# Binder edits on the ester cyclase from Nitrososphaera sp.

The target was an ester cyclase from Nitrososphaera sp., possibly one domain of it, and the binder was a 91-residue minibinder built from four helices. Nothing described here was made or assayed: the structures are models, and every effect on binding is a prediction.

Target sequence: MSSQFGPAVKRAIDAFNNPADRTGYFGLYDQNVVLHGFPAGLPPGIEGLKAFYAGLWKAFPDCRLELSNVVTQGDRVATMYTFRATHRGEFMGVPATGRRVEVTGMTILRFVGDRCVERWDVADMLSLMQQIGPK

Starting binder sequence: SPNPGAGLPSLLSLVPSGPGELDEIAAALPSEEAKRAHVERVRRALEELEAEGERELEEFIASKSPEEQRFWREVLDRQIRRARAFLEANQ

Structure prediction before any mutation:
């Protein structure tokens, strides 16, 4: 985390990992951030991001996010992440199962100054659904 | 568009999965223009899902147990029902 974006990313992840108030996470992003790999039914910009995470945090209220393999080139940060949580609320119509879940993904963030203006995300949603689905 | 969760159907890319989804999103938008744009995005996403999602689902679940098949069909059905209900209410 030795890039010029390291402090902003660290602040965002620390906020994401604060279950008492995660909303500081959104400070990483420009109001008009362009999102790729998020559900098509979301509004554009930061309102789409807020809507997505409101649902996620309701279903997984103890979630934590860990970044790894952080690479910076020019105005882009690429990283892998691991999402760990307990399934405590409805997700994709599946009632809470009480199961622990662990989901990996990758994301690329493009910055202008210290604000992310575009994000490409790939999360292992198949694995998540299998972890909360029938065994 | 769906991401490469190795054989995952497009169904997971249509609608946010949390409680209070589409209606809460619409209620939080700052203008009628933004609300209309959101309705149109949902409409297009539903059209895409209806065009390809059922075929992708059936291919994905063909080798799974009957219980797994029921689970995944209900996930798709719920996404379609939620999107349709939202669009009807926001003509």
């Amino acid at each position: 985390m030795s890039s010029q974006f390291g402090p902003a990313v660290k602040r965002a992840i620390d906020a994401f990992n604060n279950p008492a108030d995660r909303t500081g996470y959104f400070g990483l992003y420009d109001q008009n951030v362009v999102l790729h790999g998020f559900p098509a039914g979301l509004p554009p910009g930061i309102e789409g991001l807020k809507a997505f995470y409101a649902g996620l945090w309701k279903a997984f209220p103890d979630c934590r996010l860990e970044l790894s393999n952080v690479v910076t080139q020019g105005d882009r940060v690429a990283t892998m992440y691991t999402f760990r949580a307990t399934h405590r609320g409805e997700f994709m119509g599946v009632p809470a199962t009480g199961r622990r879940v662990e989901v990996t993904g990758m994301t690329i963030l493009r910055f202008v100054g210290d604000r992310c203006v575009e994000r490409w995300d790939v999360a292992d949603m198949l694995s998540l659904m299998q972890q909360i689905g029938p065994k | 568009s769906p991401n490469p969760g190795a054989g995952l159907p497009s169904l997971l890319s249509l609608v946010p999965s949390g409680p209070g989804e589409l209606d809460e999103i619409a209620a939080a938008l700052p203008s009628e223009e933004a609300k209309r744009a959101h309705v149109e995005r949902v409409r297009r996403a539903l059209e895409e899902l209806e065009a390809e999602g059922e075929r992708e689902l059936e291919e994905f679940i063909a080798s799974k147990s009957p219980e797994e098949q029921r689970f995944w069909r209900e996930v798709l059905d719920r996404q379609i029902r939620r999107a349709r209900a939202f669009l009807e209410a926001n003509q």

The site on the target combined the loop from Phe38 to Pro44, the loop from Glu90 to Val94, the helix carrying Glu47, Ala51 and Lys58, and the C-terminal stretch from Met125 to Pro134. In the starting model, binder helix 1 ran past the first loop, with backbone hydrogen bonds from Ser13 to Ala40 and from Leu14 to Gly41. Ile25 on helix 2 met Pro43 and Ala51. On helix 3, His38 and Arg41 reached the backbone of Gly41 and Leu42. Helix 4 placed Phe71 and Trp72 against the C-terminal stretch, and Arg82 formed a salt bridge with Glu90.

Each mutant below was built on the current lead, which at the outset was the starting design.

1. Mutant p.Ser17Ile + p.Ile25Phe changed a loop residue that touched target Phe91 and a helix 2 residue that sat against target Pro43 and Ala51. It was annotated as strongly affinity-lowering by prediction, and the starting design stayed the current lead. The model gave no trustworthy placement for either new side chain, so the contacts cannot explain the loss. One possibility is that the bulkier Phe25 did not fit where Ile25 had been.

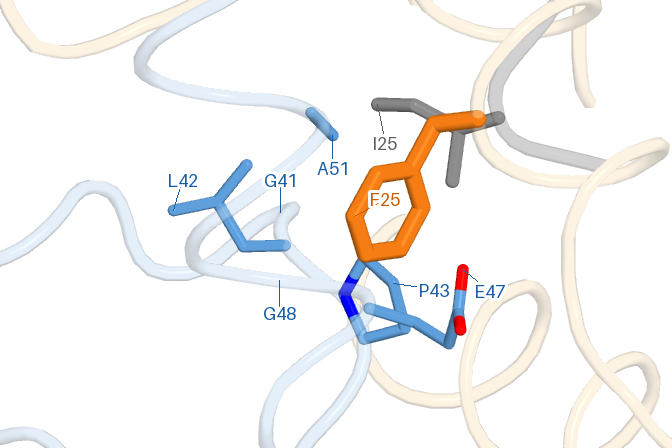
Close-up of p.Ile25Phe laid onto the earlier design's pose, near target Pro43, Glu47 and Ala51, with the old side chain gray, the new one orange and the target blue. Throughout, dashed lines are the polar contacts of just the one model drawn; only those that persist from model to model count as bonds in the text.

2. Mutant p.Glu24Pro + p.Arg41Leu paired a helix 2 residue with no lasting target contact and a helix 3 residue whose side chain hydrogen-bonded to the backbone of target Leu42 and lay on Pro44. Its predicted affinity trailed that of the current lead, which was kept. The binder shifted in the model, Leu41 met only Gly41, and binder Pro9 gained Met125. Leu cannot form the polar bond that Arg41 had made, which probably contributed, though the effect of Pro24 was not separated.

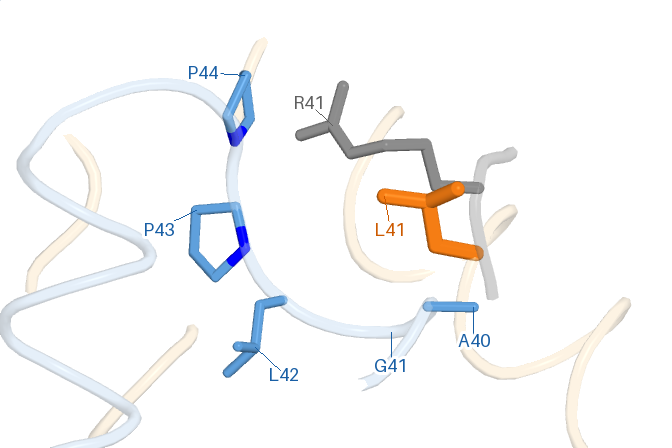
Close-up of p.Arg41Leu near target Ala40, Gly41, Leu42, Pro43 and Pro44.

3. Mutant p.Ala45Ile + p.Gln79Tyr altered two residues at the edge of the interface: Ala45 on helix 3 grazed target Ala40, and Gln79 on helix 4 grazed target Met92. With the current lead as comparison, the predicted outcome was a loss, and the lead was unchanged. Ile45 rested more fully on Ala40, but Tyr79 had no lasting contact and binder His38 lost its hydrogen bond to the Gly41 backbone. The larger Ile45 may have disturbed its surroundings on helix 3.

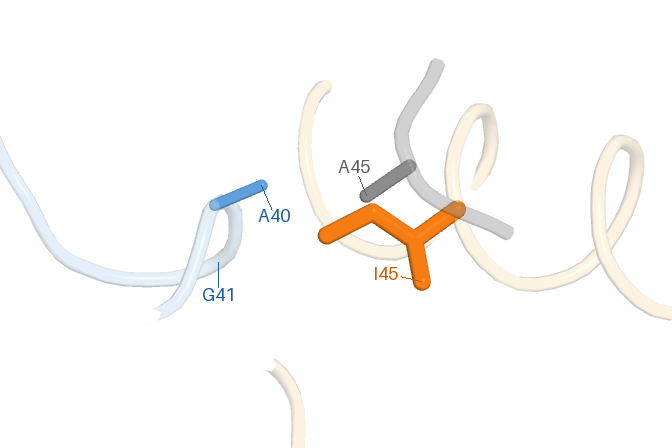
Close-up of p.Ala45Ile near target Ala40 and Gly41.

4. Mutant p.Leu14Gln + p.His38Tyr worked on both sides of the first target loop. Leu14 on helix 1 made a backbone hydrogen bond with target Gly41, and the side chain of His38 on helix 3 bonded to that same residue's backbone. For this binder, the pair was predicted to help binding, and it became the current lead. Gln14 kept the backbone bond and added contact with Ala40, while Tyr38 gave up the His bond and lay on Leu42 and Pro43. Binder Pro19 also met Glu90, and binder Glu24 formed a salt bridge with Lys58. A broad aromatic ring suits Leu42 and Pro43, a likely part of the gain.

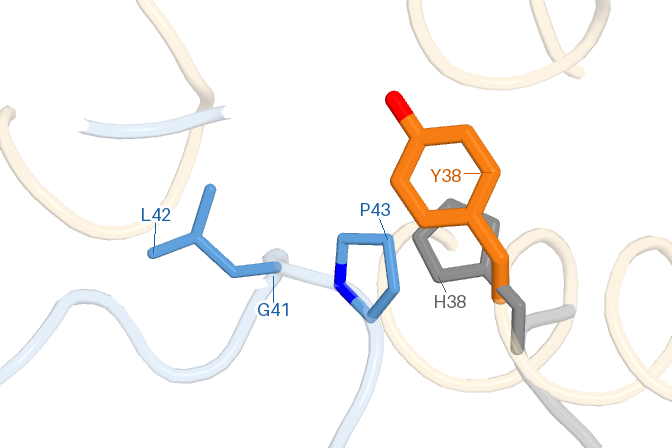
Close-up of p.His38Tyr near target Gly41, Leu42 and Pro43.

5. Mutant p.Phe60His + p.Gln79Glu changed a helix 3 residue resting on target Leu126 and a helix 4 residue now in contact with target Gly93. It was annotated as affinity-lowering, with a large predicted drop, and was not carried forward. The binder shifted, His60 lost its target contact and Glu79 only skimmed Met92 and Gly93. Contacts made by Gln14, Ser17 and Pro19 with the two target loops also disappeared. His is more polar than Phe and probably suited greasy Leu126 less well.

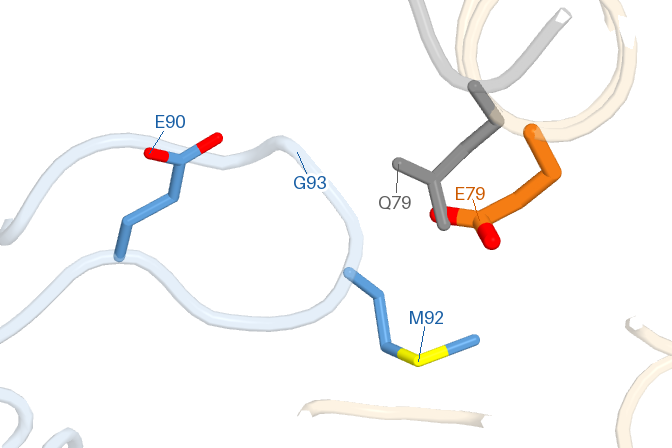
Close-up of p.Gln79Glu near target Glu90, Met92 and Gly93.

6. Mutant p.Pro9Val + p.Ala34Lys combined a helix 1 residue that touched target Met129 with a helix 3 residue that had no lasting contact. Its predicted affinity exceeded that of the current lead, and it took over that role. Val9 lay on Met125 and Leu126, Lys34 formed a salt bridge with target Glu47, and binder Val75 gained Met129. The opposite charges of Lys34 and Glu47 offer a plain reason for some of the gain, though the two edits were never tried apart.

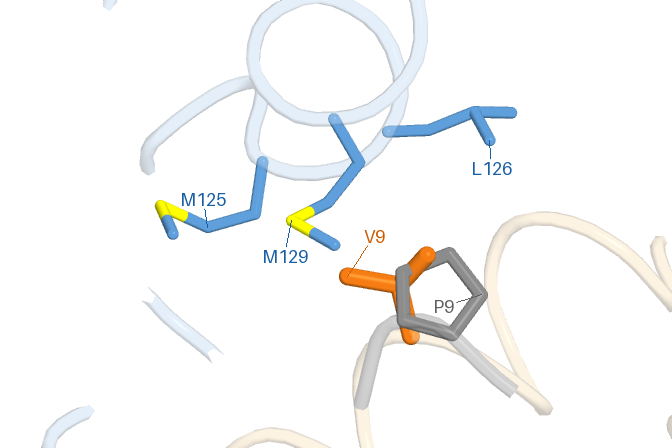
Close-up of p.Pro9Val near target Met125, Leu126 and Met129.

7. Mutant p.Gln14Trp + p.Val42Ala returned to the first target loop. Gln14 made a side-chain hydrogen bond to the Ala40 backbone, lay on Ala40 and made a backbone bond with Gly41; Val42 on helix 3 just reached Gly41. With the current lead as comparison, the predicted outcome was a large loss, and the lead stood. Trp14 touched Gly41 but kept none of those hydrogen bonds, and Ala42 had no lasting contact. Binder Arg41 also lost Gly41 and Pro44. Trp is much larger than Gln and may have crowded this loop.

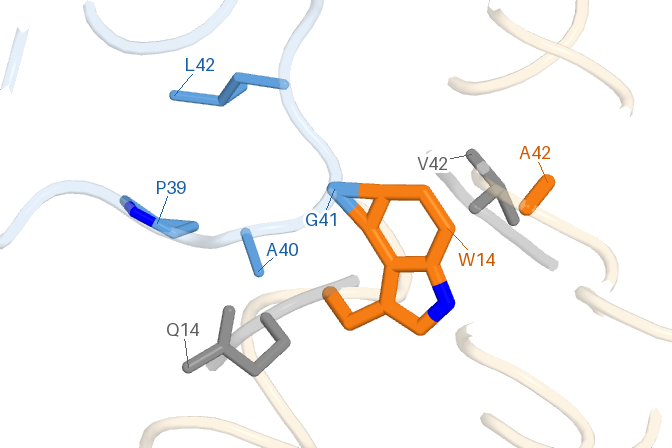
Close-up of p.Gln14Trp + p.Val42Ala near target Pro39, Ala40, Gly41 and Leu42.

8. Mutant p.Val75Ile + p.Gln79Asp changed two helix 4 residues, Val75 against target Met129 and Gln79 at the fringe of target Met92. For this binder, the pair was predicted to hinder binding badly, and the lead did not change. Ile75 moved from Met129 to Gly93 and Val94, Asp79 had no lasting contact, and binder Arg41 lost Gly41. A charged Asp is a poor partner for Met92, which may be part of the reason.

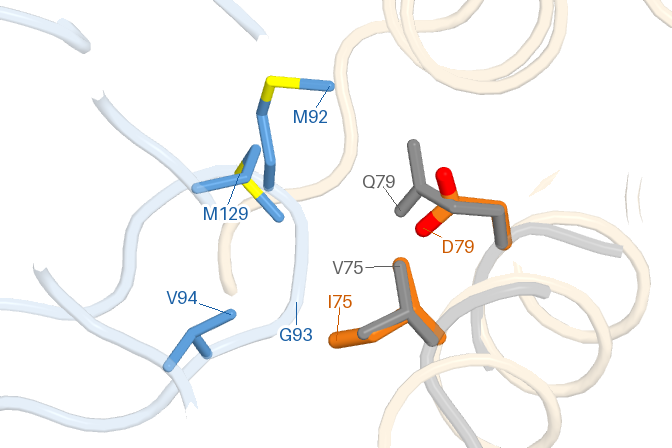
Close-up of p.Val75Ile + p.Gln79Asp near target Met92, Gly93, Val94 and Met129.

9. Mutant p.Ser17Arg + p.Arg78Lys changed two residues at the second target loop. Ser17 touched Met92 and bonded through its side chain to that residue's backbone, and Arg78 on helix 4 did the same with Gly93. The mutant was annotated as affinity-preserving by prediction, and the current lead was retained. Arg17 spread over Phe52, Phe91 and Met92 and made backbone bonds with Met92 and Gly93. Lys78 kept its bond to the Gly93 backbone and added a salt bridge with Glu90. Against that, binder Glu67 lost Pro134, Trp72 lost Leu126 and Val75 lost Met129, so gains and losses may have cancelled.

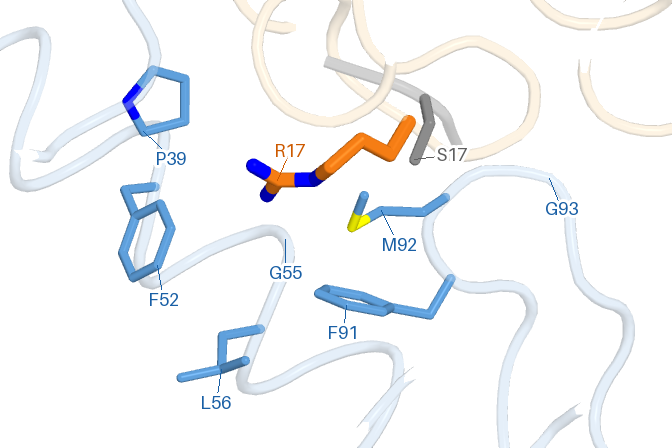
Close-up of p.Ser17Arg near target Phe52, Phe91, Met92 and Gly93.

10. Mutant p.Gly7Ala + p.Gln79Ile joined a helix 1 residue without lasting target contact to the helix 4 residue at the fringe of target Met92. Its predicted affinity exceeded that of the current lead, and it became the new one. The listed contacts hardly changed: Ala7 still had none, and Ile79 still only skimmed Met92. They therefore do not explain the gain, although Ala generally favors a helix more than Gly does and may have steadied helix 1.

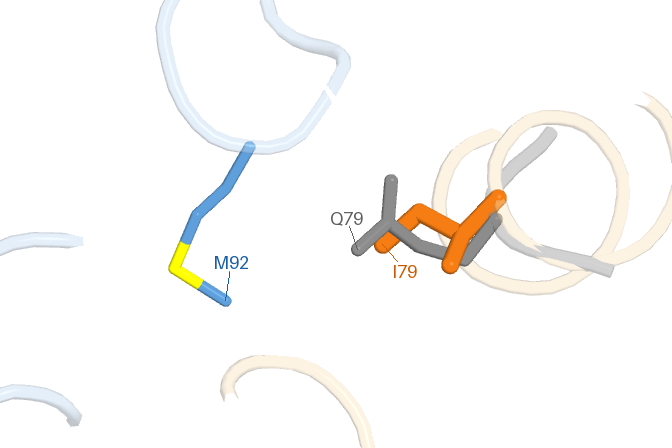
Close-up of p.Gln79Ile near target Met92.

11. Mutant p.Ser13Ala + p.Phe71His changed a helix 1 residue on target Met92 and a helix 4 residue lying against target Val94, Gly133 and Pro134. With the current lead as comparison, the predicted outcome was a severe loss, and the lead stayed in place. Neither new residue could be placed reliably, so no new contacts can be read. Replacing Phe71 with the more polar His probably weakened a greasy patch, but the share due to Ala13 is unknown.

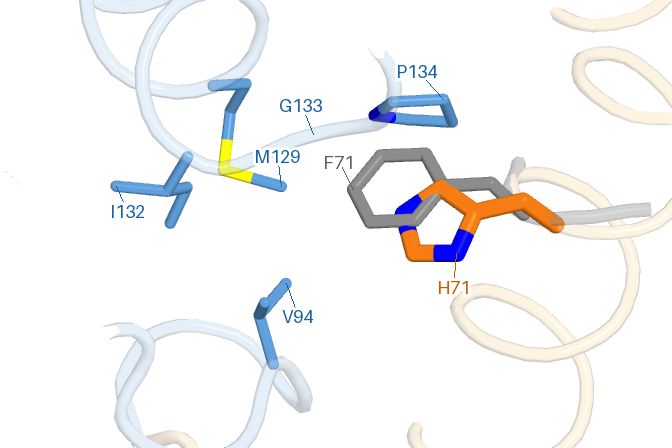
Close-up of p.Phe71His laid onto the earlier design's pose, near target Val94, Met129, Gly133 and Pro134.

12. Mutant p.Ala6Gly + p.Phe60Leu changed a helix 1 residue that brushed target Leu126 and a helix 3 residue that rested on it. For this binder, the pair was predicted to hinder binding, and it was set aside. Gly6 brushed Met125 instead, and Leu60 had no lasting contact. Val9 exchanged Leu126 for Met92, Gln14 lost its bond to the Ala40 backbone, and Arg41 lost Pro44. Leu is smaller than Phe and may have been unable to reach Leu126.

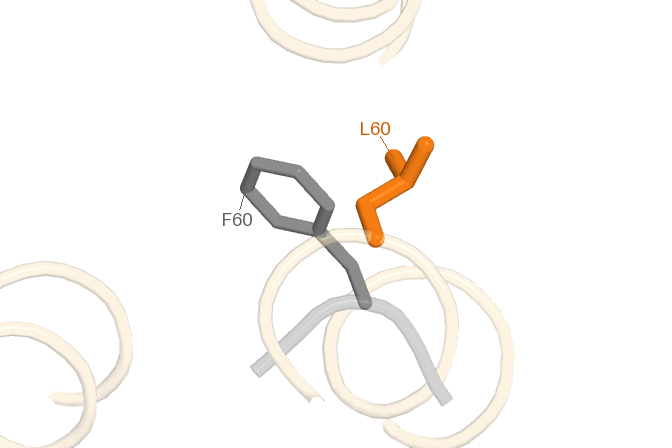
Close-up of p.Phe60Leu, with the old binder laid onto the new pose and no target residue close enough to be drawn.

13. Mutant p.Ala6Gly + p.Glu21Gln kept the helix 1 edit and joined it to a helix 2 residue that skimmed target Ala51 and Gly55. It was annotated as affinity-preserving by prediction, and the lead was not replaced. Both new residues touched the same target residues as before, while Ser13 lost Met92 and Tyr38 lost Leu42. Such light contacts probably left little to gain or lose. The result also hints that Phe60Leu, more than Ala6Gly, lay behind the previous loss.

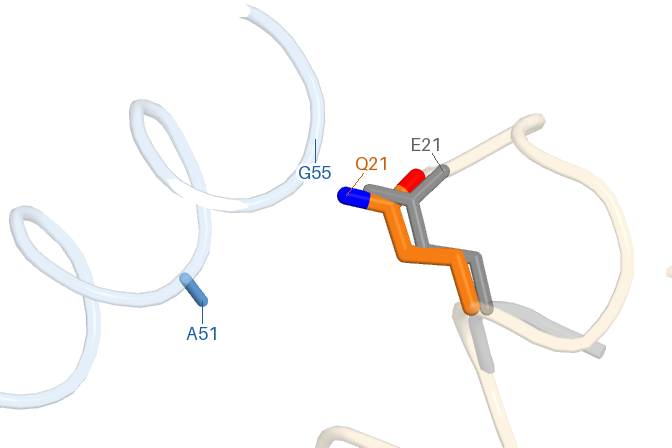
Close-up of p.Glu21Gln near target Ala51 and Gly55.

14. Mutant p.Glu21Tyr + p.Arg41Lys took up the same helix 2 position together with Arg41, whose side chain now bonded to the backbone of target Ala40 and Leu42 and lay on Pro44. Its predicted affinity trailed that of the current lead, which remained. Tyr21 gained hydrogen bonds to the backbone of Ala51 and Gly55, and Ile79 settled on Met92. Lys41 kept its positive charge and touched Gly41, Leu42 and Pro44, but lost both backbone bonds. That loss may have outweighed the added contacts.

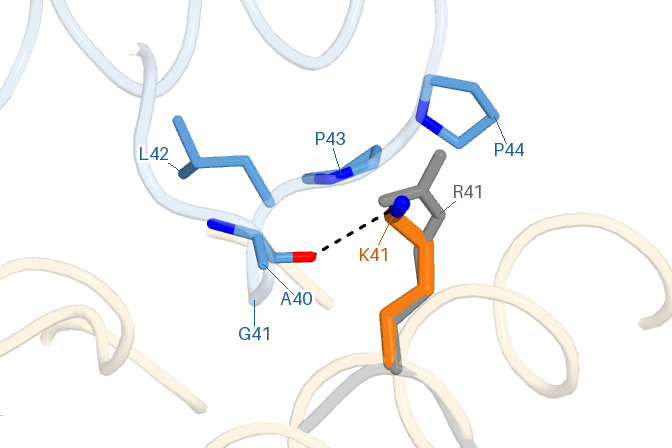
Close-up of p.Arg41Lys near target Ala40, Gly41, Leu42, Pro43 and Pro44.

15. Mutant p.Glu24Asp + p.Trp72Phe changed a helix 2 residue that just reached target Lys58 and a helix 4 residue spanning target Leu126 and Met129. With the current lead as comparison, the predicted outcome was a loss, and the lead held. Asp24 had no lasting contact, Phe72 kept Met129 but not Leu126, and Val75 lost Met129. Phe is smaller than Trp and probably covered less of this greasy surface.

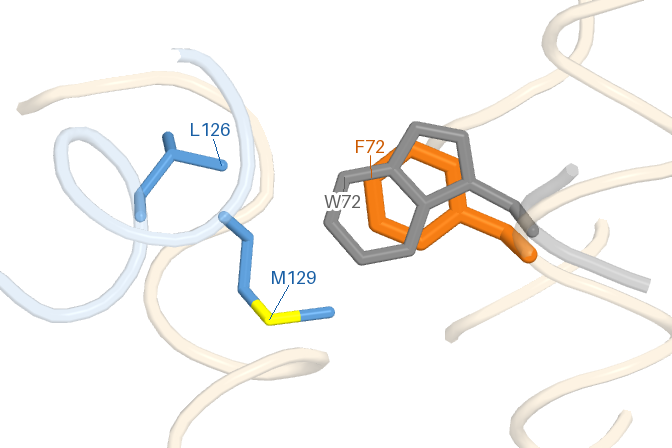
Close-up of p.Trp72Phe near target Leu126 and Met129.

16. Mutant p.Pro30Asn + p.Arg41Tyr changed a loop residue that skimmed target Glu47 and, again, the Arg41 that bonded to the backbone of Ala40 and Leu42. For this binder, the pair was predicted to hinder binding severely, and it was not adopted. Tyr41 lay on Ala40 and Gly41 without the backbone bonds, and Asn30 had no lasting contact. Val9 lost Met129, Gln14 lost its backbone bond with Gly41, and Pro16 lost Gly41. An aromatic ring probably could not replace the polar role of Arg41.

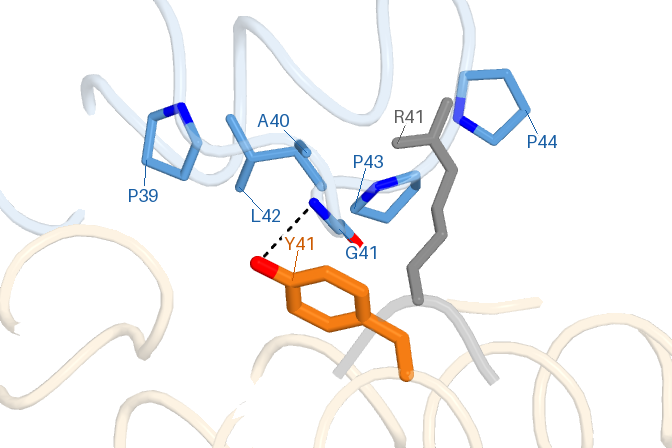
Close-up of p.Arg41Tyr near target Ala40, Gly41, Leu42 and Pro44.

The overall best was the mutant from paragraph 10. It carried p.Gly7Ala + p.Pro9Val + p.Leu14Gln + p.Ala34Lys + p.His38Tyr + p.Gln79Ile, and was predicted to bind far better than the starting design.

Final binder sequence: SPNPGAALVSLLSQVPSGPGELDEIAAALPSEEKKRAYVERVRRALEELEAEGERELEEFIASKSPEEQRFWREVLDRIIRRARAFLEANQ

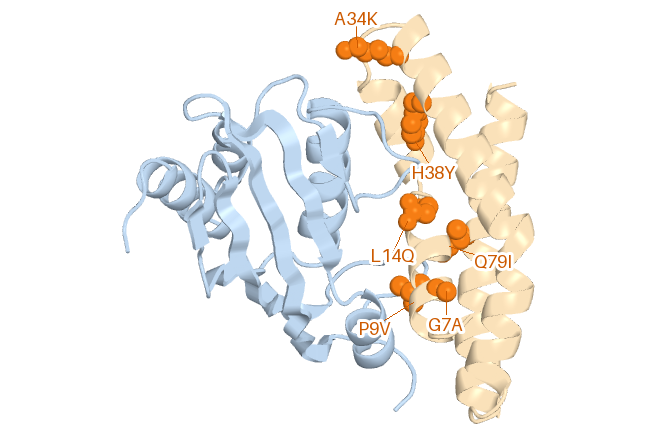
The whole final complex, with the target pale blue, the binder pale orange and the side chains that differ from the start shown as orange spheres.

**What this target wants from a binder**The predictions favor a polar, hydrogen-bonding grip on the target loop from Ala40 to Pro44. Arg41 is the best-supported position: Leu, Lys and Tyr all lost its backbone bonds and were all predicted to bind worse, though always alongside a second edit. Gln at position 14 and Tyr at 38 arrived together in a gain, and Trp at 14 came with a large loss.

Against the C-terminal stretch, the predictions favor large greasy side chains. Phe60 did worse as His or Leu, Trp72 as Phe, and Phe71 as His, again in paired edits. Val9 belongs to the same surface and came in with a gain.

Charge appears useful where it meets its opposite. Lys34 faces Glu47, and Arg82 faces Glu90, although Arg82 was never varied. Near Met92, Ile79 was part of a gain, whereas Tyr, Glu and Asp there all came with losses, so an acidic residue at 79 is best avoided. Positions 17 and 78 look more tolerant, since Arg17 with Lys78 was predicted to be neutral, but Ile17 came with a large loss alongside Phe25. Extra contacts alone are a weak guide: Tyr21 gained several in a mutant still predicted to bind less well.